# Design review: a minibinder against a Desulfuromonas DnaK suppressor-like protein

The target is a DnaK suppressor-like protein from Desulfuromonas, annotated as partial length, and the sequence may represent a single domain.

Target sequence: MNKSQRQRIKRRIEAQLTCFERQARQGQLSRGDLLRSFRLRSALARVDSESFGRCLRCEQPLNFDLLQNHPERMICGECLNRS

Starting binder, 94 residues: NQQQQQNELLAKKAKRKVERRFNQVKKFVEKEKKKKKSKPGKKLVEIVMEDVKVVFKEVKKLIKEYFQKGDEEILEMLVEEFIAFLKEQKELIQ

Folding the sequences together gives this model.
Amino acid sequence: MNKSQRQRIKRRIEAQLTCFERQARQGQLSRGDLLRSFRLRSALARVDSESFGRCLRCEQPLNFDLLQNHPERMICGECLNRS
Amino acid sequence: NQQQQQNELLAKKAKRKVERRFNQVKKFVEKEKKKKKSKPGKKLVEIVMEDVKVVFKEVKKLIKEYFQKGDEEILEMLVEEFIAFLKEQKELIQ
Repeated sequence: MNKSQRQRIKRRIEAQLTCFERQARQGQLSRGDLLRSFRLRSALARVDSESFGRCLRCEQPLNFDLLQNHPERMICGECLNRS
Repeated sequence: NQQQQQNELLAKKAKRKVERRFNQVKKFVEKEKKKKKSKPGKKLVEIVMEDVKVVFKEVKKLIKEYFQKGDEEILEMLVEEFIAFLKEQKELIQ
């Protein structure tokens, strides 16, 4: 994953967390949004790392479109199916 | 006043619940790290532990922010969704 793609994902994570924080201050907190916010915060902590964007089991690159919608994803579909 | 004292007790109870589950996950992660012998497997476990620490700090911050509103339902949601997040993380390393 190149630097430009990584920054686009990072900006998307930050925008969603900002939206969540605004909704929370307005008392519009939901269970689904909470769990999603936890996933986004974990992804934000990793987005600048060298390992971001690669499967942690097989080291294959993760799909960029997948990461735009699910930046918390650390394991590719093939590795998830091997159990 | 009595309402504020009750809110503080509820927040303290919620904080203890999340700390207990966080500590349980720490023990689980250390056990899994010993079982992983490969470099990728150990790296996965280490990353999961760091992610759990980040989210644990966030949950504690939210509990602190919401106890003043006296909303027991929100405190329970915070605890329950943190537990759900922890379950997802444990599944990644099993």

The site is largely helical, mixing the target's hydrophobic Leu34, Leu35 and Phe38 with Arg31, Arg39, Arg41 and Arg46. Target loops add Leu29, Leu56 and Ile75. The binder meets this surface with its second and third helices.

All structures and binding effects described here are computed, and none has been measured. Each step mutates the running best, which is initially the starting binder.

## Helix 3 and the near end of helix 2

Step 1 is Glu81Gln. The binder's Glu81 rests against target Arg31 and Leu34 and forms a salt bridge with the arginine. Predicted affinity is similar to that of the running best, so the mutation is not kept. Glutamine retains the packing without the bridge, suggesting that this charge is dispensable.

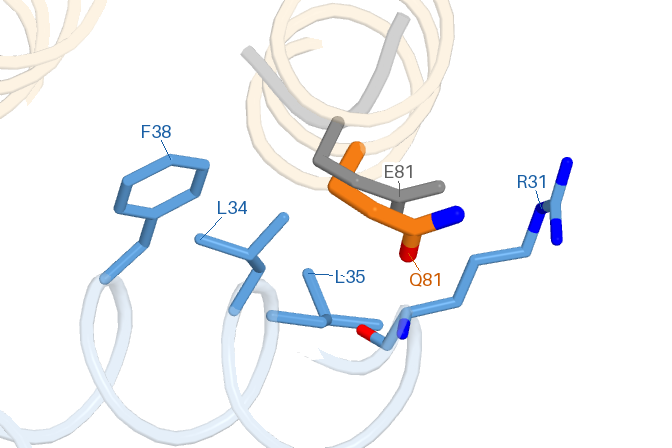
Glu81Gln beside target Arg31, Leu34, Leu35 and Phe38, with the old side chain gray, the new one orange and target residues blue. In every panel, a dashed line is a polar contact in that particular model; the discussion ignores those that don't recur across predictions.

Step 2 combines Lys43Glu and Ala84Leu. Lys43 grazes target Ser51, while Ala84 lies against target Leu35. The variant is predicted to bind about the same and is set aside. Glu43 gains a salt bridge to target Arg54 and Leu84 stays on Leu35, but together the new charge pair and extra bulk bring no evident benefit.

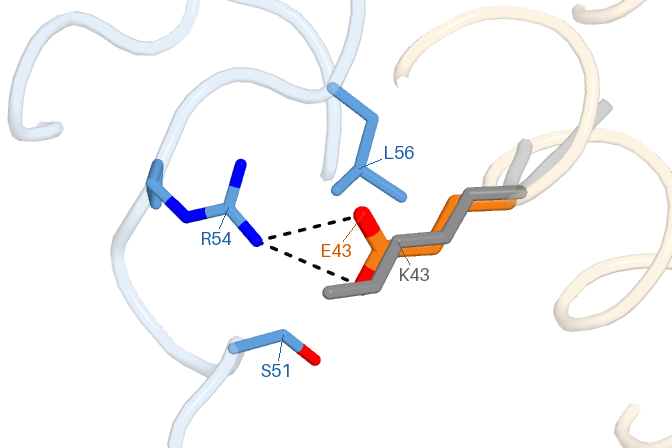
Lys43Glu with target Ser51, Arg54 and Leu56.

Step 3 pairs Ile47Glu with Glu81Asp. Ile47 contacts target Arg46 and Leu56, and Glu81 bridges to target Arg31. Computed affinity falls sharply, and both mutations are dropped. The variant has no reliable bound position. Placing a charge beside Leu56 or shortening the acid at position 81 could each be responsible.

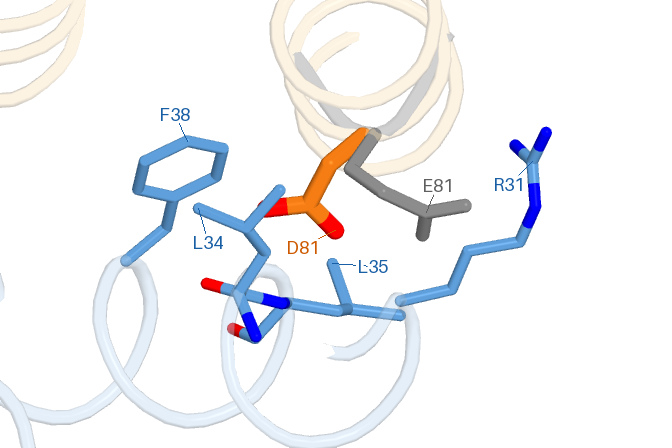
Glu81Asp, with the variant laid onto the earlier design's pose, near target Arg31, Leu34, Leu35 and Phe38.

## The target's arginines and the interface rim

Step 4 makes Glu58Thr and Glu88Met. These glutamates form salt bridges with target Arg41 and Arg39 respectively, and Glu88 also touches target Leu35. The binder is expected to bind more loosely, so the running best stands. Thr58 contacts Arg41 and Met88 contacts Leu35 and Arg39, but the bridges disappear, as does the contact between binder Phe85 and Arg39. Lost charge pairing is a plausible cause, though the cost cannot be divided between the mutations.

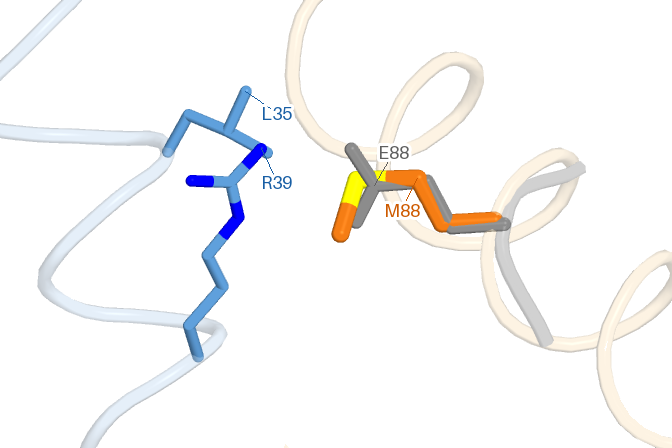
Glu88Met with target Leu35 and Arg39.

Step 5, Pro40Ala, replaces a helix 2 proline that brushes target Leu56, Arg57 and Glu59. Modelled binding is essentially unchanged, and proline stays. Alanine only skims Leu56, consistent with a rim position that contributes little.

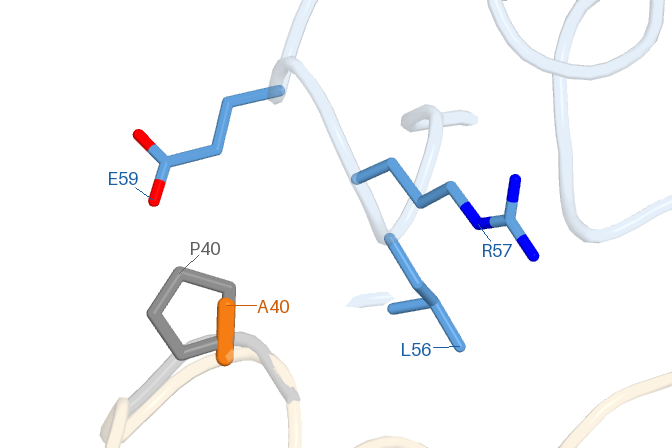
Pro40Ala with target Leu56, Arg57 and Glu59.

Step 6 introduces Glu80Gln and Gln89Gly. Glu80 pairs with target Arg31, and Gln89 lightly touches target Met74. The prediction is a far inferior binder, which is discarded. It cannot be placed on the target with confidence. Neutralizing the acid may matter, as may putting flexible glycine into helix 3.

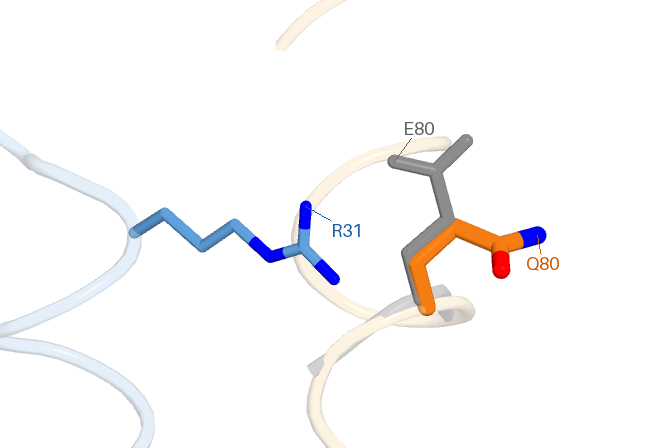
Glu80Gln with target Arg31.

## The hydrophobic surface from target Leu29 to Phe38

Step 7 joins Leu78Ile to Glu81Asp. Both original residues lie against target Leu34, with Glu81 also bridging to target Arg31. Predicted affinity is much lower, and neither mutation is retained. Ile78 still meets Leu34, while Asp81 leaves Arg31 for target Gly32, Leu34, Leu35 and Phe38, hydrogen bonding to the leucines' backbone. Binder Tyr66, Met77 and Phe85 each lose some contact. Burying a short, charged side chain among hydrophobic groups may be costly, which would also fit step 3, but neither step isolates the aspartate.

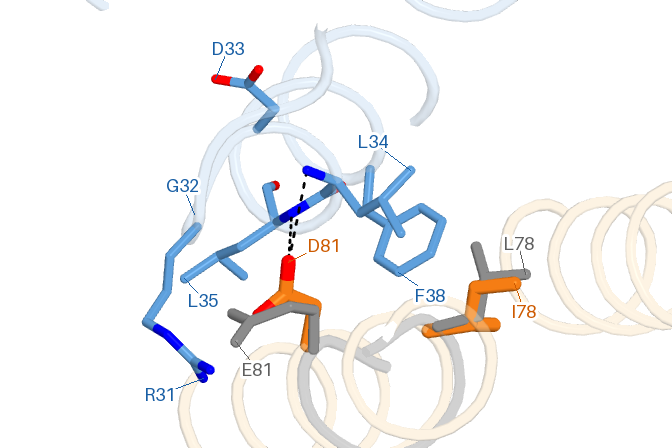
Glu81Asp and Leu78Ile with target Arg31, Gly32, Asp33, Leu34, Leu35 and Phe38.

Step 8 tries Tyr66Trp with Gln89Gly. Tyr66 sits against target Ala24 and Leu29 and hydrogen bonds to the Ala24 backbone, while Gln89 grazes target Met74. The modelled interface binds far worse, and the pair is dropped. Trp66 keeps only the Ala24 packing, and Gly89 makes no lasting contact. The missing tyrosine hydroxyl could explain this, but so could the glycine shared with step 6.

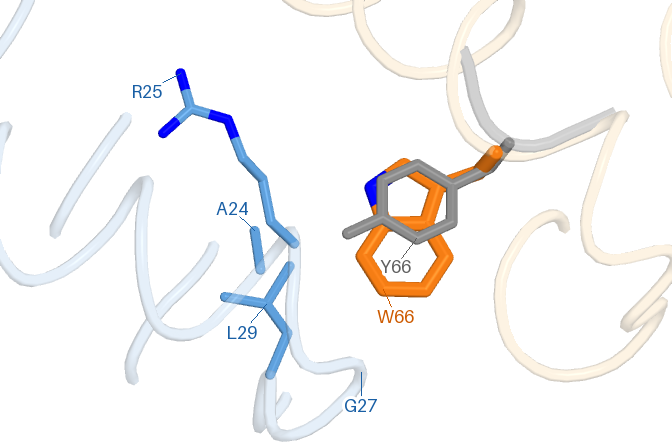
Tyr66Trp with target Ala24, Arg25, Gly27 and Leu29.

Step 9 is Glu88Leu alone, replacing the acid that touches target Leu35 and pairs with target Arg39. Computed affinity decreases, so glutamate remains. Leucine preserves the Leu35 contact, but the bridge goes and binder Phe85 again parts from Arg39. Together with step 4, this suggests that hydrophobic packing cannot substitute for the charge here.

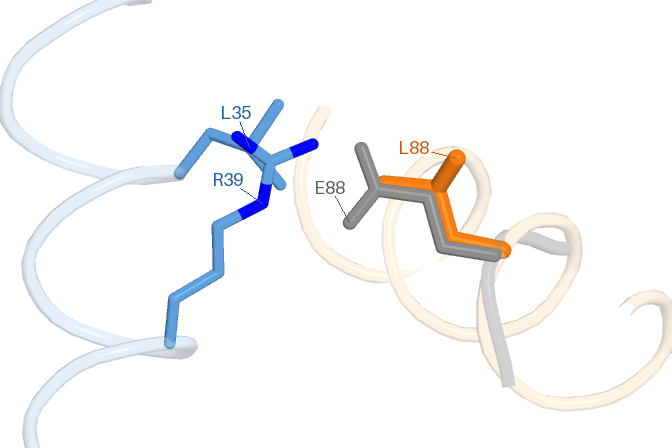
Glu88Leu with target Leu35 and Arg39.

Step 10, Met77Lys, changes a residue nestled against target Leu29, Ser30, Arg31 and Leu34. The binder is expected to bind far more loosely, and methionine is retained. No dependable bound arrangement emerges. Lysine is similar in length, so the likely problem is its positive charge, placed between leucines and beside an arginine.

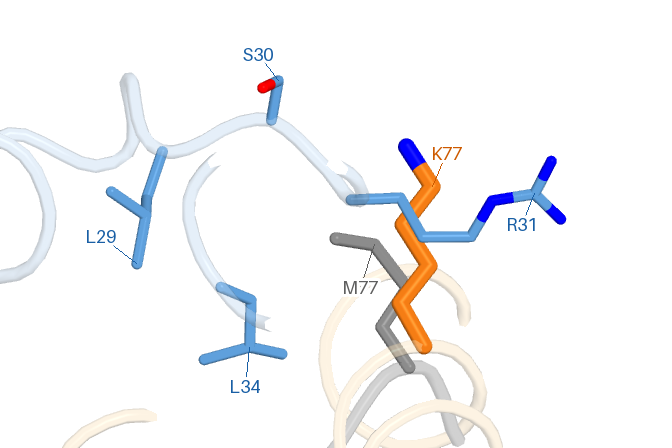
Met77Lys with target Leu29, Ser30, Arg31 and Leu34.

Step 11 combines Phe85Leu and Leu92Met. Phe85 packs against target Phe38 and Arg39, and the Leu92 backbone hydrogen bonds to target Arg57. Predicted binding weakens, and neither mutation is kept. Leu85 only brushes target Leu35, Phe38 and Arg39, while Met92 trades the hydrogen bond for contact with target Met74 and Ile75. Leucine may underfill the aromatic ring's space, although either mutation could contribute.

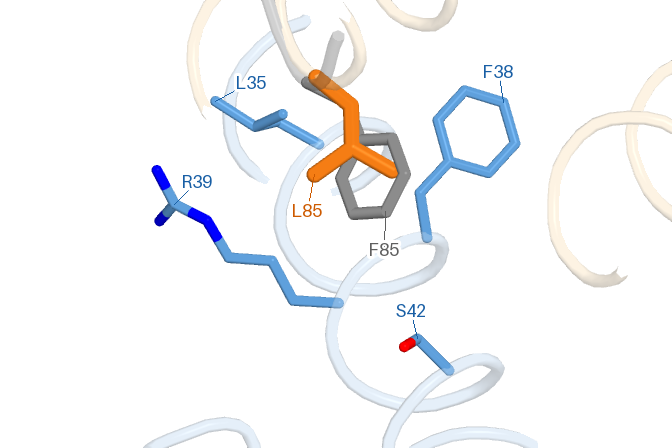
Phe85Leu with target Leu35, Phe38, Arg39 and Ser42.

## Around target Arg41 and Ser42

Step 12, Glu58Asp, shortens the acid paired with target Arg41. The prediction is a roughly equivalent binder, and Glu58 stays. Aspartate maintains both packing and salt bridge, so this position appears to accept either length of acid.

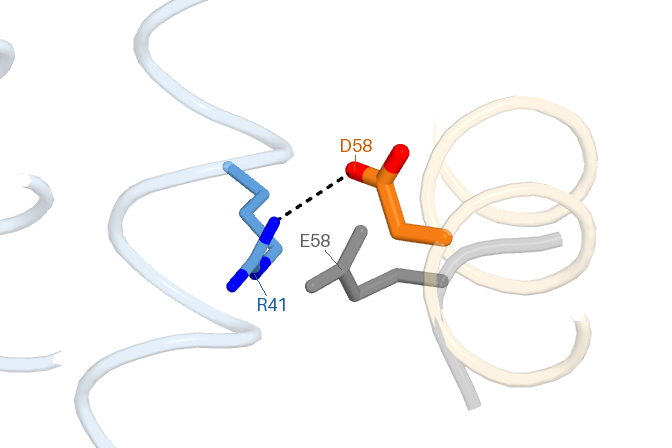
Glu58Asp with target Arg41.

Step 13 makes Gln89Phe and Gln94Glu, whose original side chains have only marginal contact with target Met74 and Arg57 respectively. Predicted affinity is much lower, and the pair is discarded. Phe89 presses against target Ser42 and Met74, while the terminal Glu94 still only grazes Arg57. Binder Val54 loses target Ala45, and binder Phe85 loses target Arg39. The added ring may disturb neighboring packing, but its effect is not isolated.

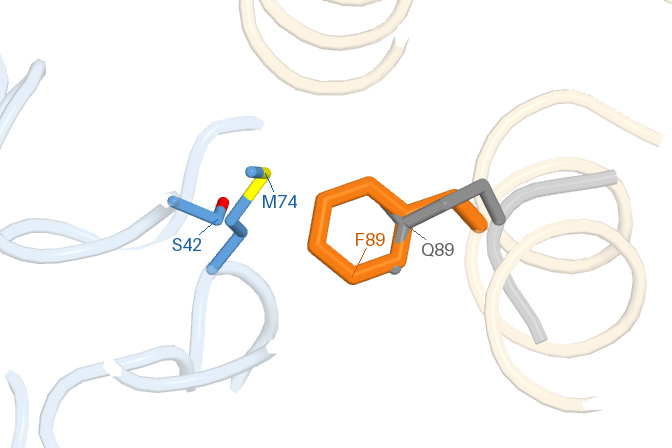
Gln89Phe with target Ser42 and Met74.

Step 14 is Lys61Arg, at a helix 2 lysine with no persistent target contact. The modelled interface binds far better, and this variant becomes the running best. Arg61 forms a salt bridge with target Glu21, although it lies near the like-charged target Arg41 and binder Glu65 approaches Glu21. Arginine's longer reach and broad guanidinium group probably allow a pairing that lysine does not sustain.

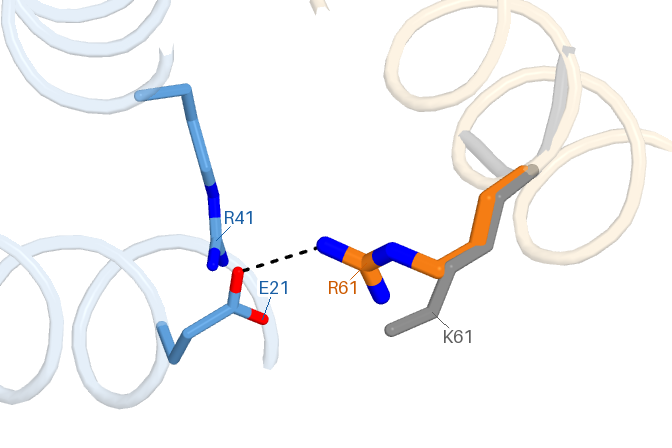
Lys61Arg with target Glu21 and Arg41.

Step 15, Arg61Ser, replaces the arginine now paired with target Glu21. Computed affinity drops steeply against the running best, so Arg61 is carried forward. Serine makes no stable target contact, supporting the inference that reaching Glu21 matters.

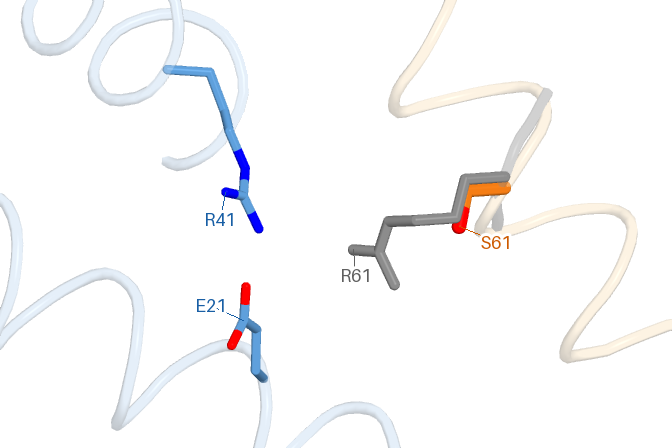
Arg61Ser with target Glu21 and Arg41.

## The middle of helix 2 and the target's Phe38 patch

Step 16 pairs Asp51Tyr with Leu62Lys. Asp51 contacts target Ser42 and bridges to target Arg46, while Leu62 lightly touches target Leu34 and Phe38. The binder is expected to bind much more loosely, and both mutations are dropped. Without a trustworthy bound structure, the cause is uncertain. Tyrosine may crowd the interface, or lysine may bring charge too near the hydrophobic patch.

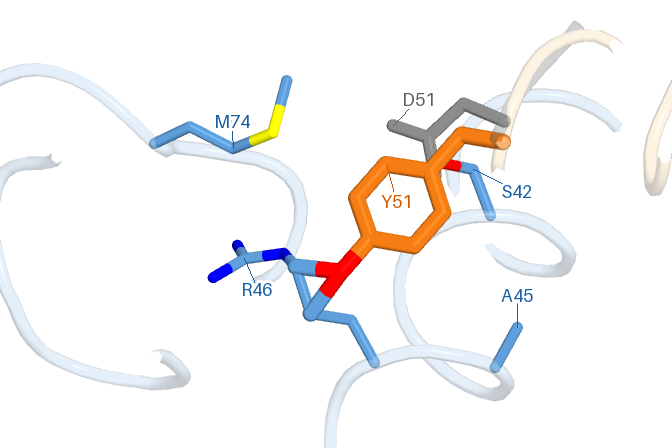
Asp51Tyr with target Ser42, Ala45, Arg46 and Met74.

Step 17 combines Asp51Pro and Glu81Ala, replacing the acids paired with target Arg46 and Arg31 respectively. Predicted binding improves, and both mutations join the running best. Pro51 packs against target Ser42 and Arg46, and Ala81 settles against target Leu34, Leu35 and Phe38. Binder Val55 gains contact with target Arg41 and Ser42, while binder Tyr66 loses its hydrogen bond. Compact nonpolar side chains may allow a closer fit that outweighs the lost salt bridges, even though proline often strains a helix. Neither mutation can be credited alone.

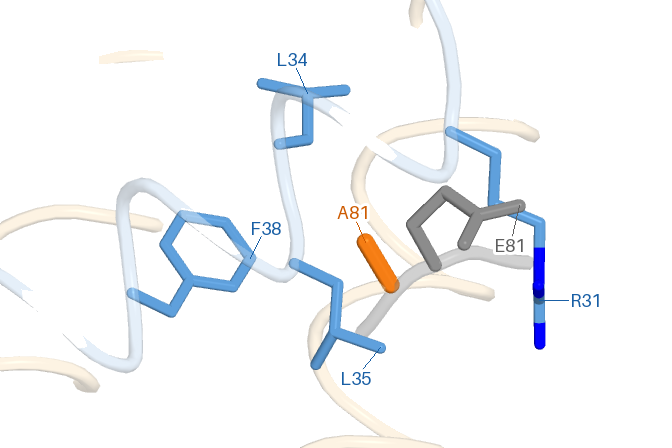
Glu81Ala with target Arg31, Leu34, Leu35 and Phe38.

## The whole interface

The best design overall carries Asp51Pro, Lys61Arg and Glu81Ala. It is predicted to bind far better than the starting binder, and its interface is modelled with confidence.

Final binder: NQQQQQNELLAKKAKRKVERRFNQVKKFVEKEKKKKKSKPGKKLVEIVMEPVKVVFKEVKRLIKEYFQKGDEEILEMLVEAFIAFLKEQKELIQ

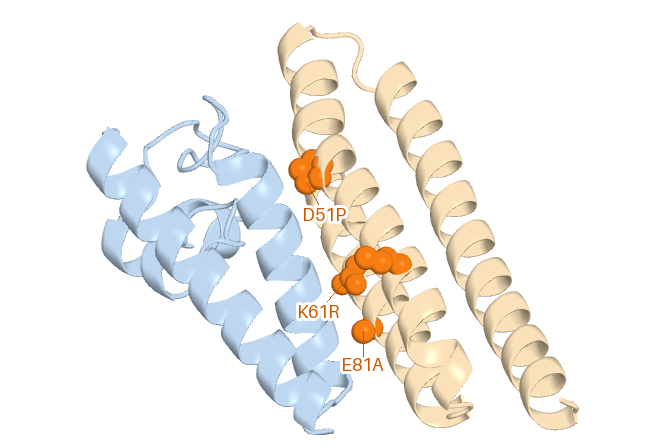
The final complex, with the target pale blue, the binder pale orange and side chains that differ from the start as orange spheres.

The predictions favor a nonpolar center with selected charges around it. The clearest gain comes from arginine at binder position 61. Its bridge to target Glu21 does not appear in the final model, however, so that explanation remains tentative. Glutamate is favored at position 88, facing target Arg39, and either acid serves at 58, facing target Arg41. Not every salt bridge is needed, since proline at 51 and alanine at 81 are together preferred to the original acids.

For packing, the predictions support keeping binder Met77 beside target Ser30 and Arg31. On the weaker evidence of paired mutations, they also favor binder Phe85 against target Phe38 and Arg39, along with binder Ile47 and Tyr66. They disfavor lysine at 77, serine at 61 and leucine at 88. Aspartate at 81, glycine or phenylalanine at 89, tyrosine at 51 and the charges tried at 47 and 62 also warrant caution, though each appears only alongside another mutation.